Side-chain swaps in a nanobody designed against SdhE

Target, the FAD assembly factor SdhE from a Gammaproteobacteria bacterium: MEEDERKARWRSRRGLLELDLILVPFVENCFAGLPERLRRDYLDLLTADDVDAYAWLTSSESAPGRYKRIVDVIKQSVGGDFEKA

Starting nanobody (VHH): EVQLLESGGGEVQPGGSLRLSCAASGFTVSGYMMSWYRQAPGKQREWVSTILKEGPIFYAESVKGRFTISRDNAKNTLYLQMSSLRAEDTAVYYCAKYGLIISGGRLLGFYSYWGQGTLVTVKP

Predicted structure:
Amino acid sequence: MEEDERKARWRSRRGLLELDLILVPFVENCFAGLPERLRRDYLDLLTADDVDAYAWLTSSESAPGRYKRIVDVIKQSVGGDFEKA
Amino acid sequence: EVQLLESGGGEVQPGGSLRLSCAASGFTVSGYMMSWYRQAPGKQREWVSTILKEGPIFYAESVKGRFTISRDNAKNTLYLQMSSLRAEDTAVYYCAKYGLIISGGRLLGFYSYWGQGTLVTVKP
Repeated sequence: MEEDERKARWRSRRGLLELDLILVPFVENCFAGLPERLRRDYLDLLTADDVDAYAWLTSSESAPGRYKRIVDVIKQSVGGDFEKA
Repeated sequence: EVQLLESGGGEVQPGGSLRLSCAASGFTVSGYMMSWYRQAPGKQREWVSTILKEGPIFYAESVKGRFTISRDNAKNTLYLQMSSLRAEDTAVYYCAKYGLIISGGRLLGFYSYWGQGTLVTVKP
């Protein structure tokens, strides 16, 4: 496992459950294939406040410009309109 | 009910090609993140490739340039075109669907569905 991938896996477990439910699957299925710039953007995103990051990823609030690209990519890993329990 | 059925595996010489298919039912493949994984004997399951619902595609470094993920929305099928196959590509290949569980507007959990896999053997 590459160092960047190891950091991403460790740091994506934030303790805010709703945020973890988005970030963990993204790390498992996308992170290792990201271009270097987007990998750095993801690691930078992980330094942001959990509540702010969650608001951006759920579109409750617009992401700041520096995070917009990586947030747009992560949002595409979230499923369709009819998820059922 | 979600189902994923992989097919197209088989034996191939080094340098050969195969196309794997993952026929999906119970959901529309274009609405979800879909992935291929593989597991060689005695090894942990390894991520291979992902296609996101809007079309961005990612590959593991070990397969980049040799494998191509795609989907056919009319057939509701995910594909993995494999070329320049090597002995190290020998594995059972799985497709996976990922989704979130939402109730009452709240995010409650996540799930993944996996097919039963299709065996690819690259002869020495």

The site comprised a helical stretch of the target from Glu18 to Gly33 and a segment near its C-terminus, where a helix ending in Gln76 and Ser77 led into a short strand. Binder Ser35, Tyr37, Trp47 and Thr50 hydrogen-bonded to target Asn29, CDR2 lay against target Gln76, and CDR3 reached target Leu21, Pro25 and Val78. Residues are numbered sequentially along each chain, not by an antibody scheme. All structures and binding effects described here, however plausible, were computed rather than measured.

The first mutant, E54T, was strongly disfavored by the calculation. Binder Glu54 in CDR2 had rested against target Gln76, but with threonine the complex could not be modelled reliably. A short, branched side chain may have suited this loop poorly. The starting design was retained.

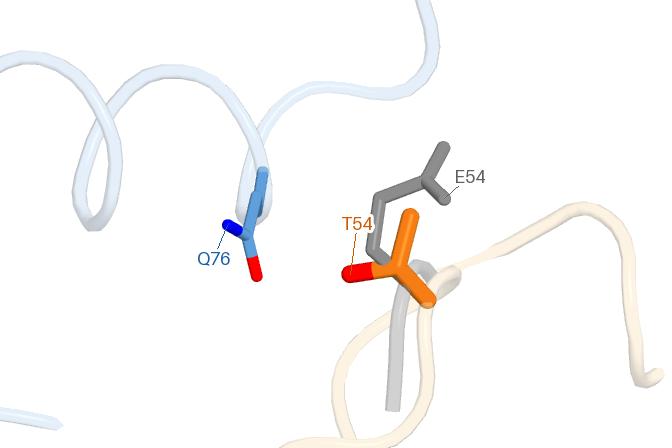
The E54T swap beside target Gln76, with the old side chain in gray, the new one in orange and the target in blue. Only one of the repeated predictions is pictured each time, with dashes for its possible hydrogen bonds; the description keeps to bonds found in a majority of the models.

Combining P56G, L100A and I101V reduced predicted binding. The original binder residues had touched target Gln76, Val78 and Ala85, respectively, and the mutant had no dependable placement on the target. Each swap removed nonpolar surface, a possible cause, but their effects could not be separated.

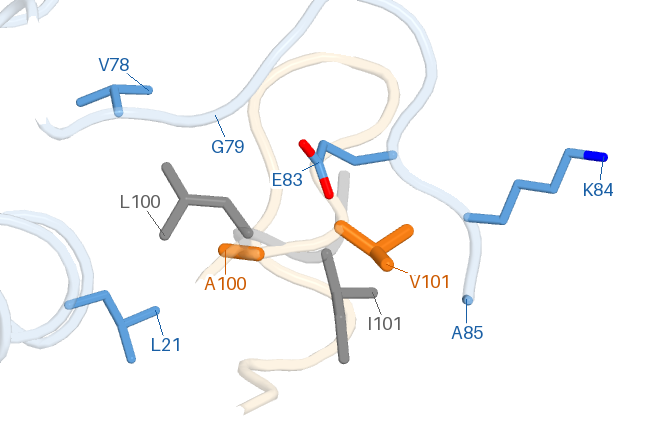
L100A and I101V, laid onto the earlier design's pose, near target Leu21, Val78 and Ala85.

L107I was predicted to boost binding and became the best design so far. In CDR3, isoleucine kept the leucine's contacts with target Glu18, Leu21 and Ile22 and also reached target Tyr54 and Phe82. Since the side chains are isomers, the gain probably came from shape.

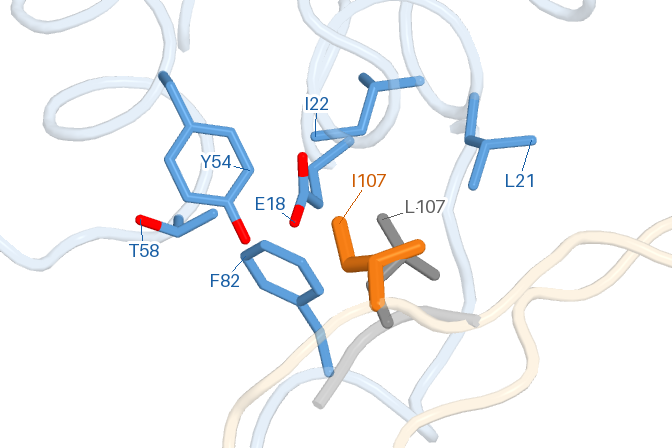
L107I among target Glu18, Leu21, Ile22, Tyr54 and Phe82.

Adding L100H greatly improved predicted binding, and this swap was also carried forward. Binder Leu100 in CDR3 had simply leaned on target Val78. Histidine preserved that contact and hydrogen-bonded to the backbone of target Leu21, while its own backbone paired with target Gly79. A ring able both to pack and to hydrogen-bond may have tied the two parts of the site together, outweighing some packing lost by binder Ile107 and Phe110.

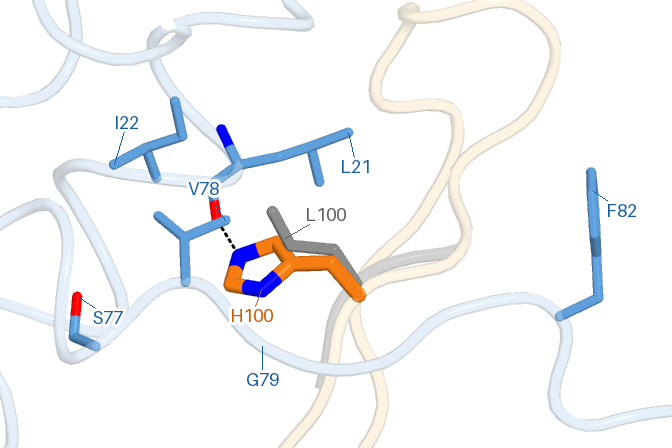
L100H with target Leu21, Ile22, Val78 and Gly79.

With I102V, predicted binding was essentially unchanged, and the swap was not adopted here. Binder Ile102 in CDR3 had only grazed target Gly80 and Phe82, and valine lay just as loosely along the same strand.

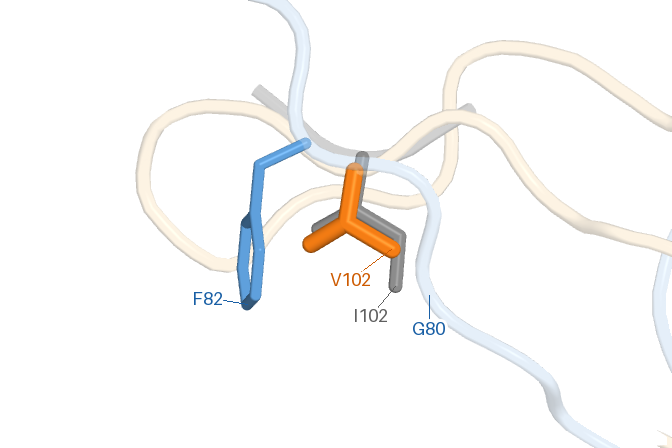
I102V near target Gly80 and Phe82.

The mutant carrying L52H, H100Y and I107N was computed to be highly unfavorable. Binder Leu52 had packed against target Gln76 and Ser77, and binder Ile107 against target Leu21 and Ile22. Both became polar, while the hydrogen-bonding histidine gave way to a larger ring. No trustworthy complex emerged to show which change mattered.

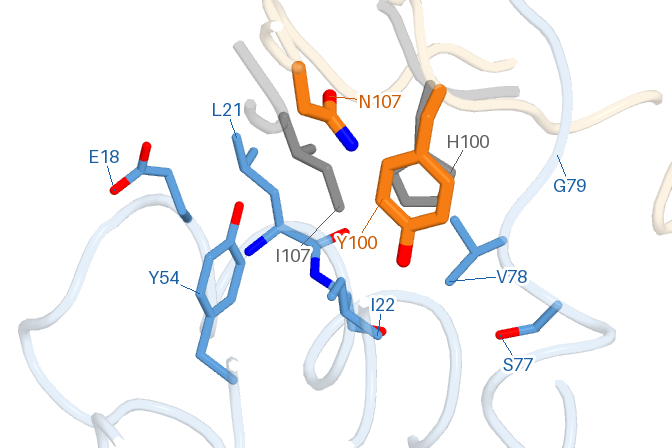
H100Y and I107N, laid onto the earlier design's pose, near target Leu21, Ile22, Tyr54 and Val78.

Together, E54L, Y98M and H100P were expected to hurt binding severely. Binder Leu54 kept the contacts with target Gln76, whereas binder Met98 touched target Asn29 without the tyrosine's hydrogen bond. Proline packed against target Leu21, Ile22 and Val78 but could not supply the histidine's bond to the Leu21 backbone. The salt bridge from binder Arg106 to target Glu18 also disappeared. Extra nonpolar contact apparently did not make up for the lost polar interactions.

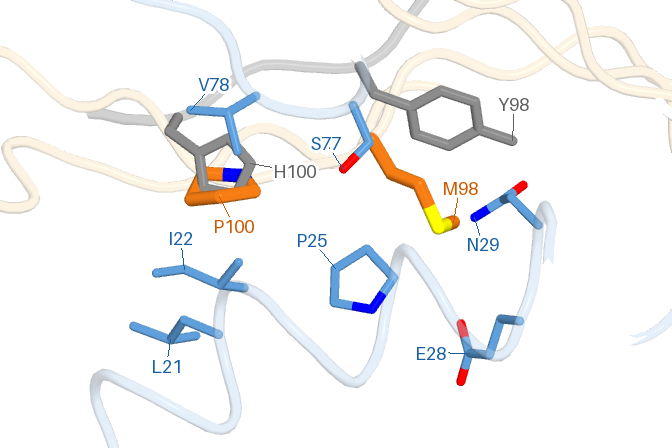
H100P and Y98M with target Leu21, Ile22, Asn29 and Val78.

The calculation favored the combination of Y98T, I102V and L108V, and all three CDR3 swaps joined the best design so far. Binder Thr98 gave up the tyrosine's hydrogen bond and packing with target Asn29, while binder Val102 formed a main-chain hydrogen bond with target Asp81. Binder residue 108 remained at the fringe of target Leu21. Nearby, binder Met33 gained contact with target Pro25, and binder Phe110 with target Leu21 and Val24. The loop may have settled more snugly, but no single swap could be credited, and I102V alone had been neutral.

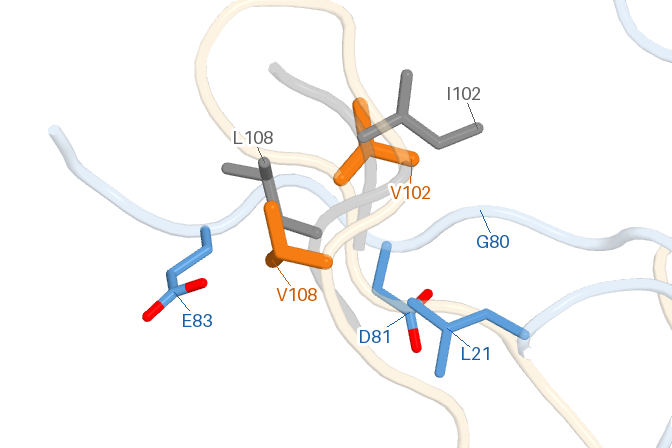
I102V and L108V near target Leu21, Gly80, Asp81 and Glu83.

Introducing L52Y, F58W and R106Y sharply reduced predicted binding. Binder Leu52 had fitted among target Cys30, Val73, Gln76 and Ser77, binder Phe58 had covered target Cys30, Gly33 and Leu34, and binder Arg106 had paired with target Glu18. Crowding by larger rings and loss of the charge pair were both possible causes, but the mutant's pose was too uncertain to tell.

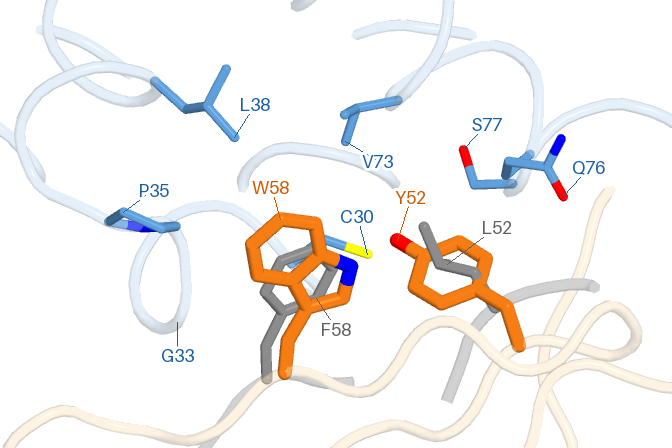
F58W and L52Y with target Cys30, Gly33, Val73 and Gln76.

S35M made no appreciable difference to predicted binding and was not kept. At this CDR1 position, a hydrogen bond to target Asn29 was exchanged for packing against the same residue, and binder Ser103 gained a hydrogen bond to target Glu83. The gains and the loss may have roughly cancelled.

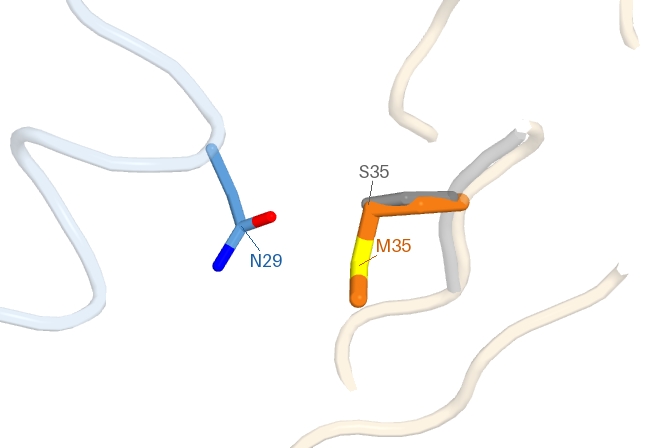
S35M beside target Asn29.

K53V was predicted to diminish binding greatly. Binder Lys53 in CDR2 had stretched along target Gln76 and Val78 and hydrogen-bonded to the Val78 backbone. Valine made only a main-chain bond to Gln76, and neighboring binder Glu54 lost its own bond to that residue. The lysine's reach and polar tip both seemed useful here.

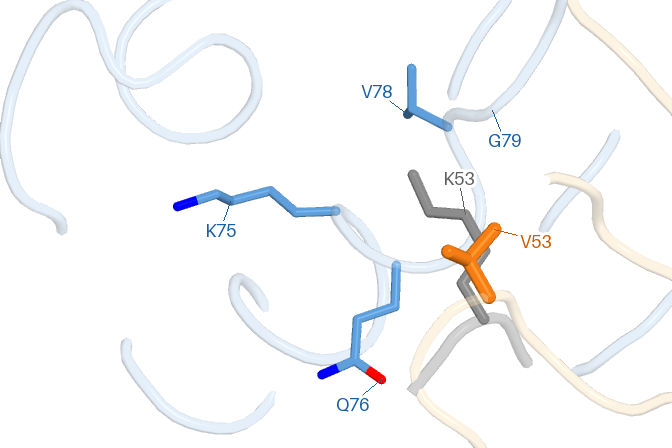
K53V with target Lys75, Gln76, Val78 and Gly79.

G55S was computed to be unfavorable. Neither side chain version of this CDR2 position did more than brush target Gln76, so direct contacts did not explain the result. Binder Lys53 lost its packing against target Val78, suggesting that the loop's shape may have depended on the backbone freedom of glycine.

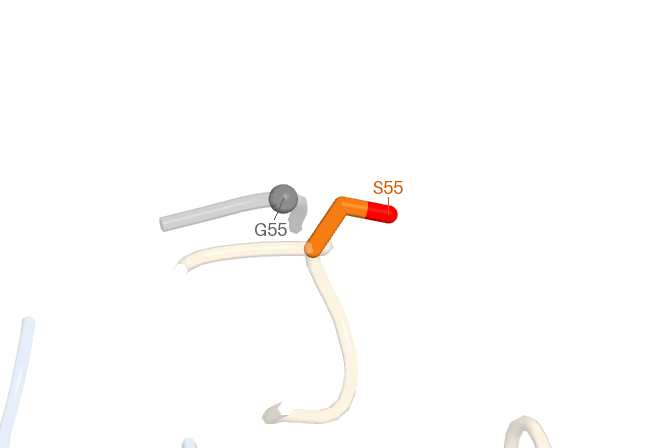
G55S, with no target residue close enough to be drawn.

The calculation strongly disfavored T50I. Binder Thr50 in CDR2 had hydrogen-bonded to the backbone of target Asn29. Isoleucine touched target Asn29 and Cys30 but had no hydroxyl to offer, and the bond from binder Ser35 to Asn29 was lost as well. The bulkier, nonpolar group probably disturbed the polar network around this asparagine.

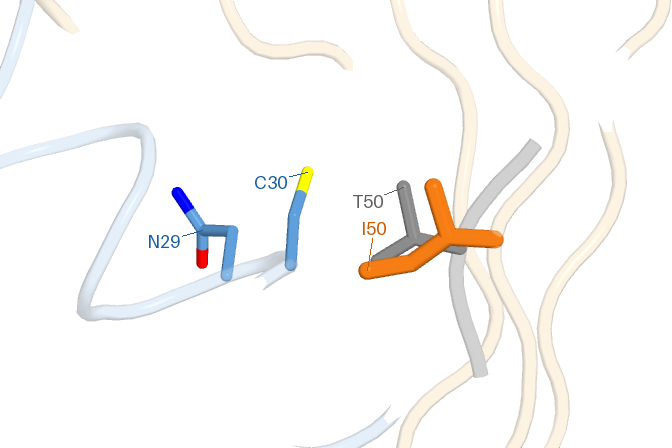
T50I beside target Asn29 and Cys30.

Predicted binding was much reduced by Y32M. In CDR1, the tyrosine had lain over target Gly79 and hydrogen-bonded to target Asp81, whereas methionine only touched target Gly80. Glycines leave a strand's backbone exposed, which likely suited a flat ring tipped with a hydroxyl.

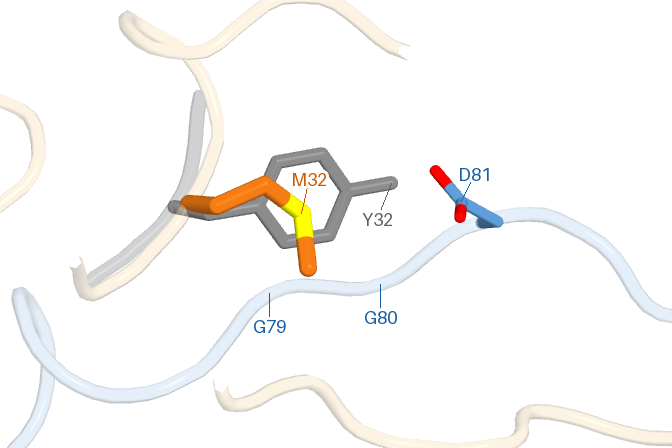
Y32M along target Gly79, Gly80 and Asp81.

H100I was expected to hurt binding. Isoleucine retained the packing against target Val78 and the main-chain pairing with target Gly79 and Asp81, but lost the histidine's side-chain hydrogen bonds to the backbone of target Leu21 and Gly79. As in the comparison with leucine, the polar ring appeared to add something that packing alone could not.

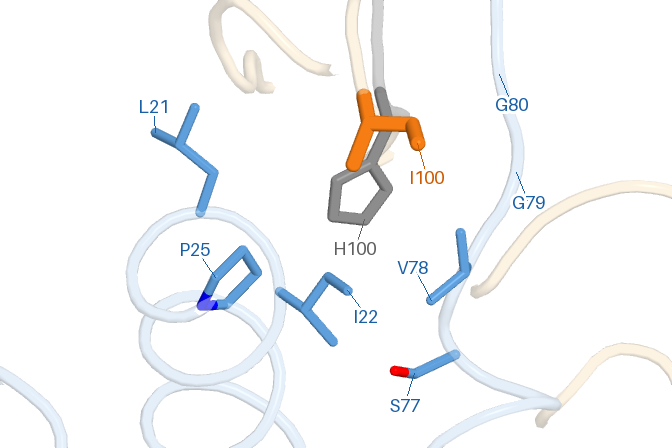
H100I with target Leu21, Ile22, Val78 and Gly79.

F110Y left predicted binding about the same, so phenylalanine stayed. Both rings at this CDR3 position covered target Leu21 and Pro25, although tyrosine lost contact with target Val24. The added hydroxyl formed no new bond to the target.

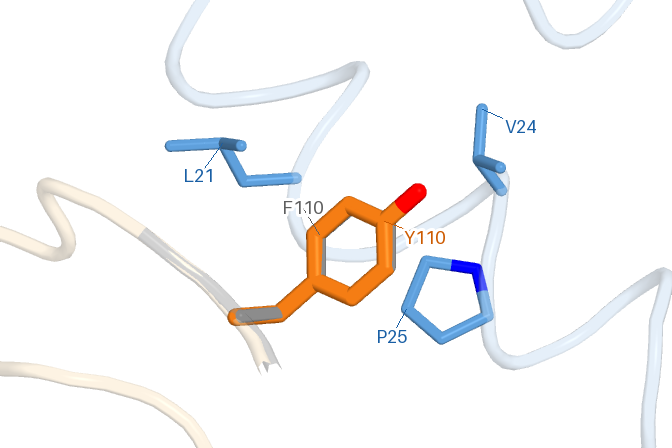
F110Y against target Leu21, Val24 and Pro25.

E54M was disfavored by the calculation. Methionine kept both the backbone hydrogen bond and the packing with target Gln76, so the contacts offered no explanation. Taken with E54T, the result hinted that the glutamate's charge or polarity mattered.

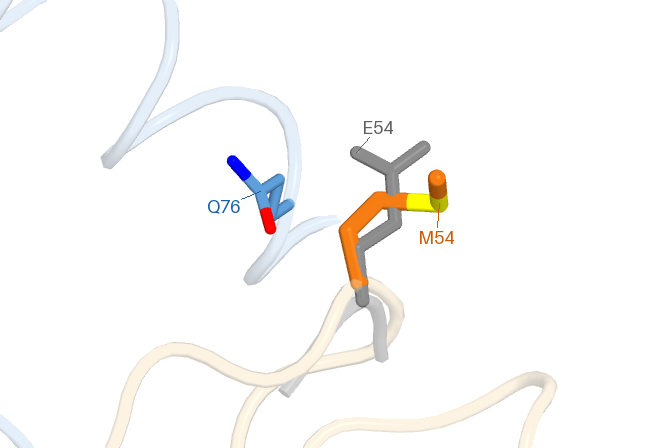
E54M beside target Gln76.

F110R was computed to be very unfavorable. Arginine still touched target Leu21 and Pro25 and formed a salt bridge with target Glu28, but lost target Val24. Because tyrosine had lost that same contact without penalty, the likelier cause was the replacement of an aromatic ring by a charged group on a nonpolar patch.

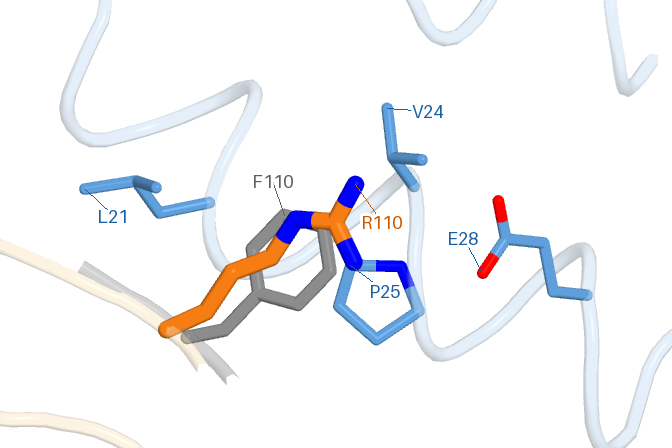
F110R with target Leu21, Val24, Pro25 and Glu28.

The mutant combining K53E, H100Y and F110Y was predicted to diminish binding markedly and was set aside. Binder Glu53 lost the lysine's hold on target Gln76 and Val78. Binder Tyr100 packed against target Pro25 and Val78 without any of the histidine's hydrogen bonds, while binder Tyr110 preserved the phenylalanine's contacts. Since F110Y alone had been neutral, one or both of the other swaps were probably responsible.

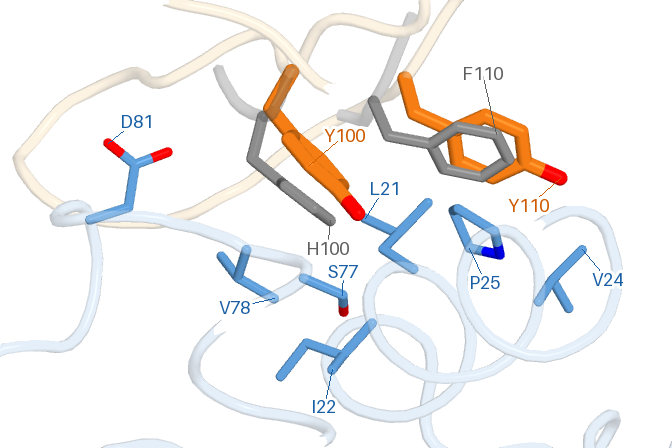
H100Y and F110Y among target Leu21, Val24, Pro25 and Val78.

The best design overall carried Y98T, L100H, I102V, L107I and L108V, all in CDR3, and its predicted binding was greatly improved over the start. Its interface was modelled with confidence and included a salt bridge from binder Lys97 and a hydrogen bond from binder Tyr111, both to target Asp81.

Its sequence was: EVQLLESGGGEVQPGGSLRLSCAASGFTVSGYMMSWYRQAPGKQREWVSTILKEGPIFYAESVKGRFTISRDNAKNTLYLQMSSLRAEDTAVYYCAKTGHIVSGGRIVGFYSYWGQGTLVTVKP

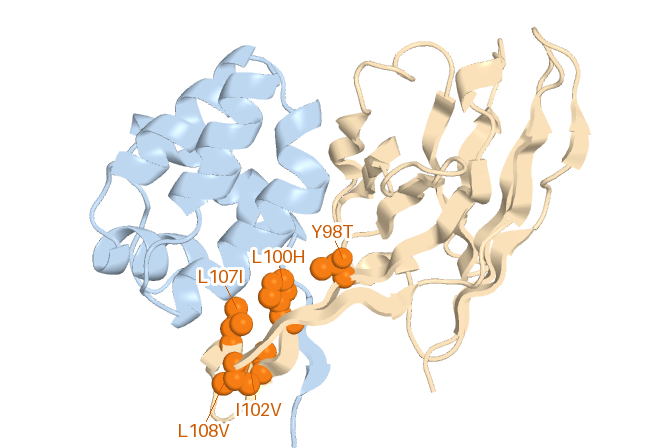
The whole final complex, with the target in pale blue, the binder in pale orange and the side chains that differ from the start as orange spheres.

Overall, the predictions favored a binder that met this target's exposed backbone with hydrogen bonds and covered its nonpolar patches with well-fitting side chains. The polar positions best supported by single swaps were binder His100, linking target Leu21 to Gly79; binder Thr50, a small hydroxyl at target Asn29; binder Lys53, a long donor reaching target Val78; and binder Tyr32, a hydroxyl-bearing ring at target Gly79 and Asp81. Over target Leu21, Ile22, Val24 and Pro25, the calculation preferred isoleucine to leucine at binder position 107 and accepted either phenylalanine or tyrosine at 110. It also favored keeping binder Glu54 and Gly55, whereas position 35 tolerated methionine. Support for binder Thr98, Val102 and Val108, and for retaining Leu52, Phe58 and Arg106, came only from combined swaps. The changes to avoid, by these predictions, were nonpolar replacements at binder positions 32, 50, 53 and 100, and a charged side chain at 110, even one that gained a salt bridge.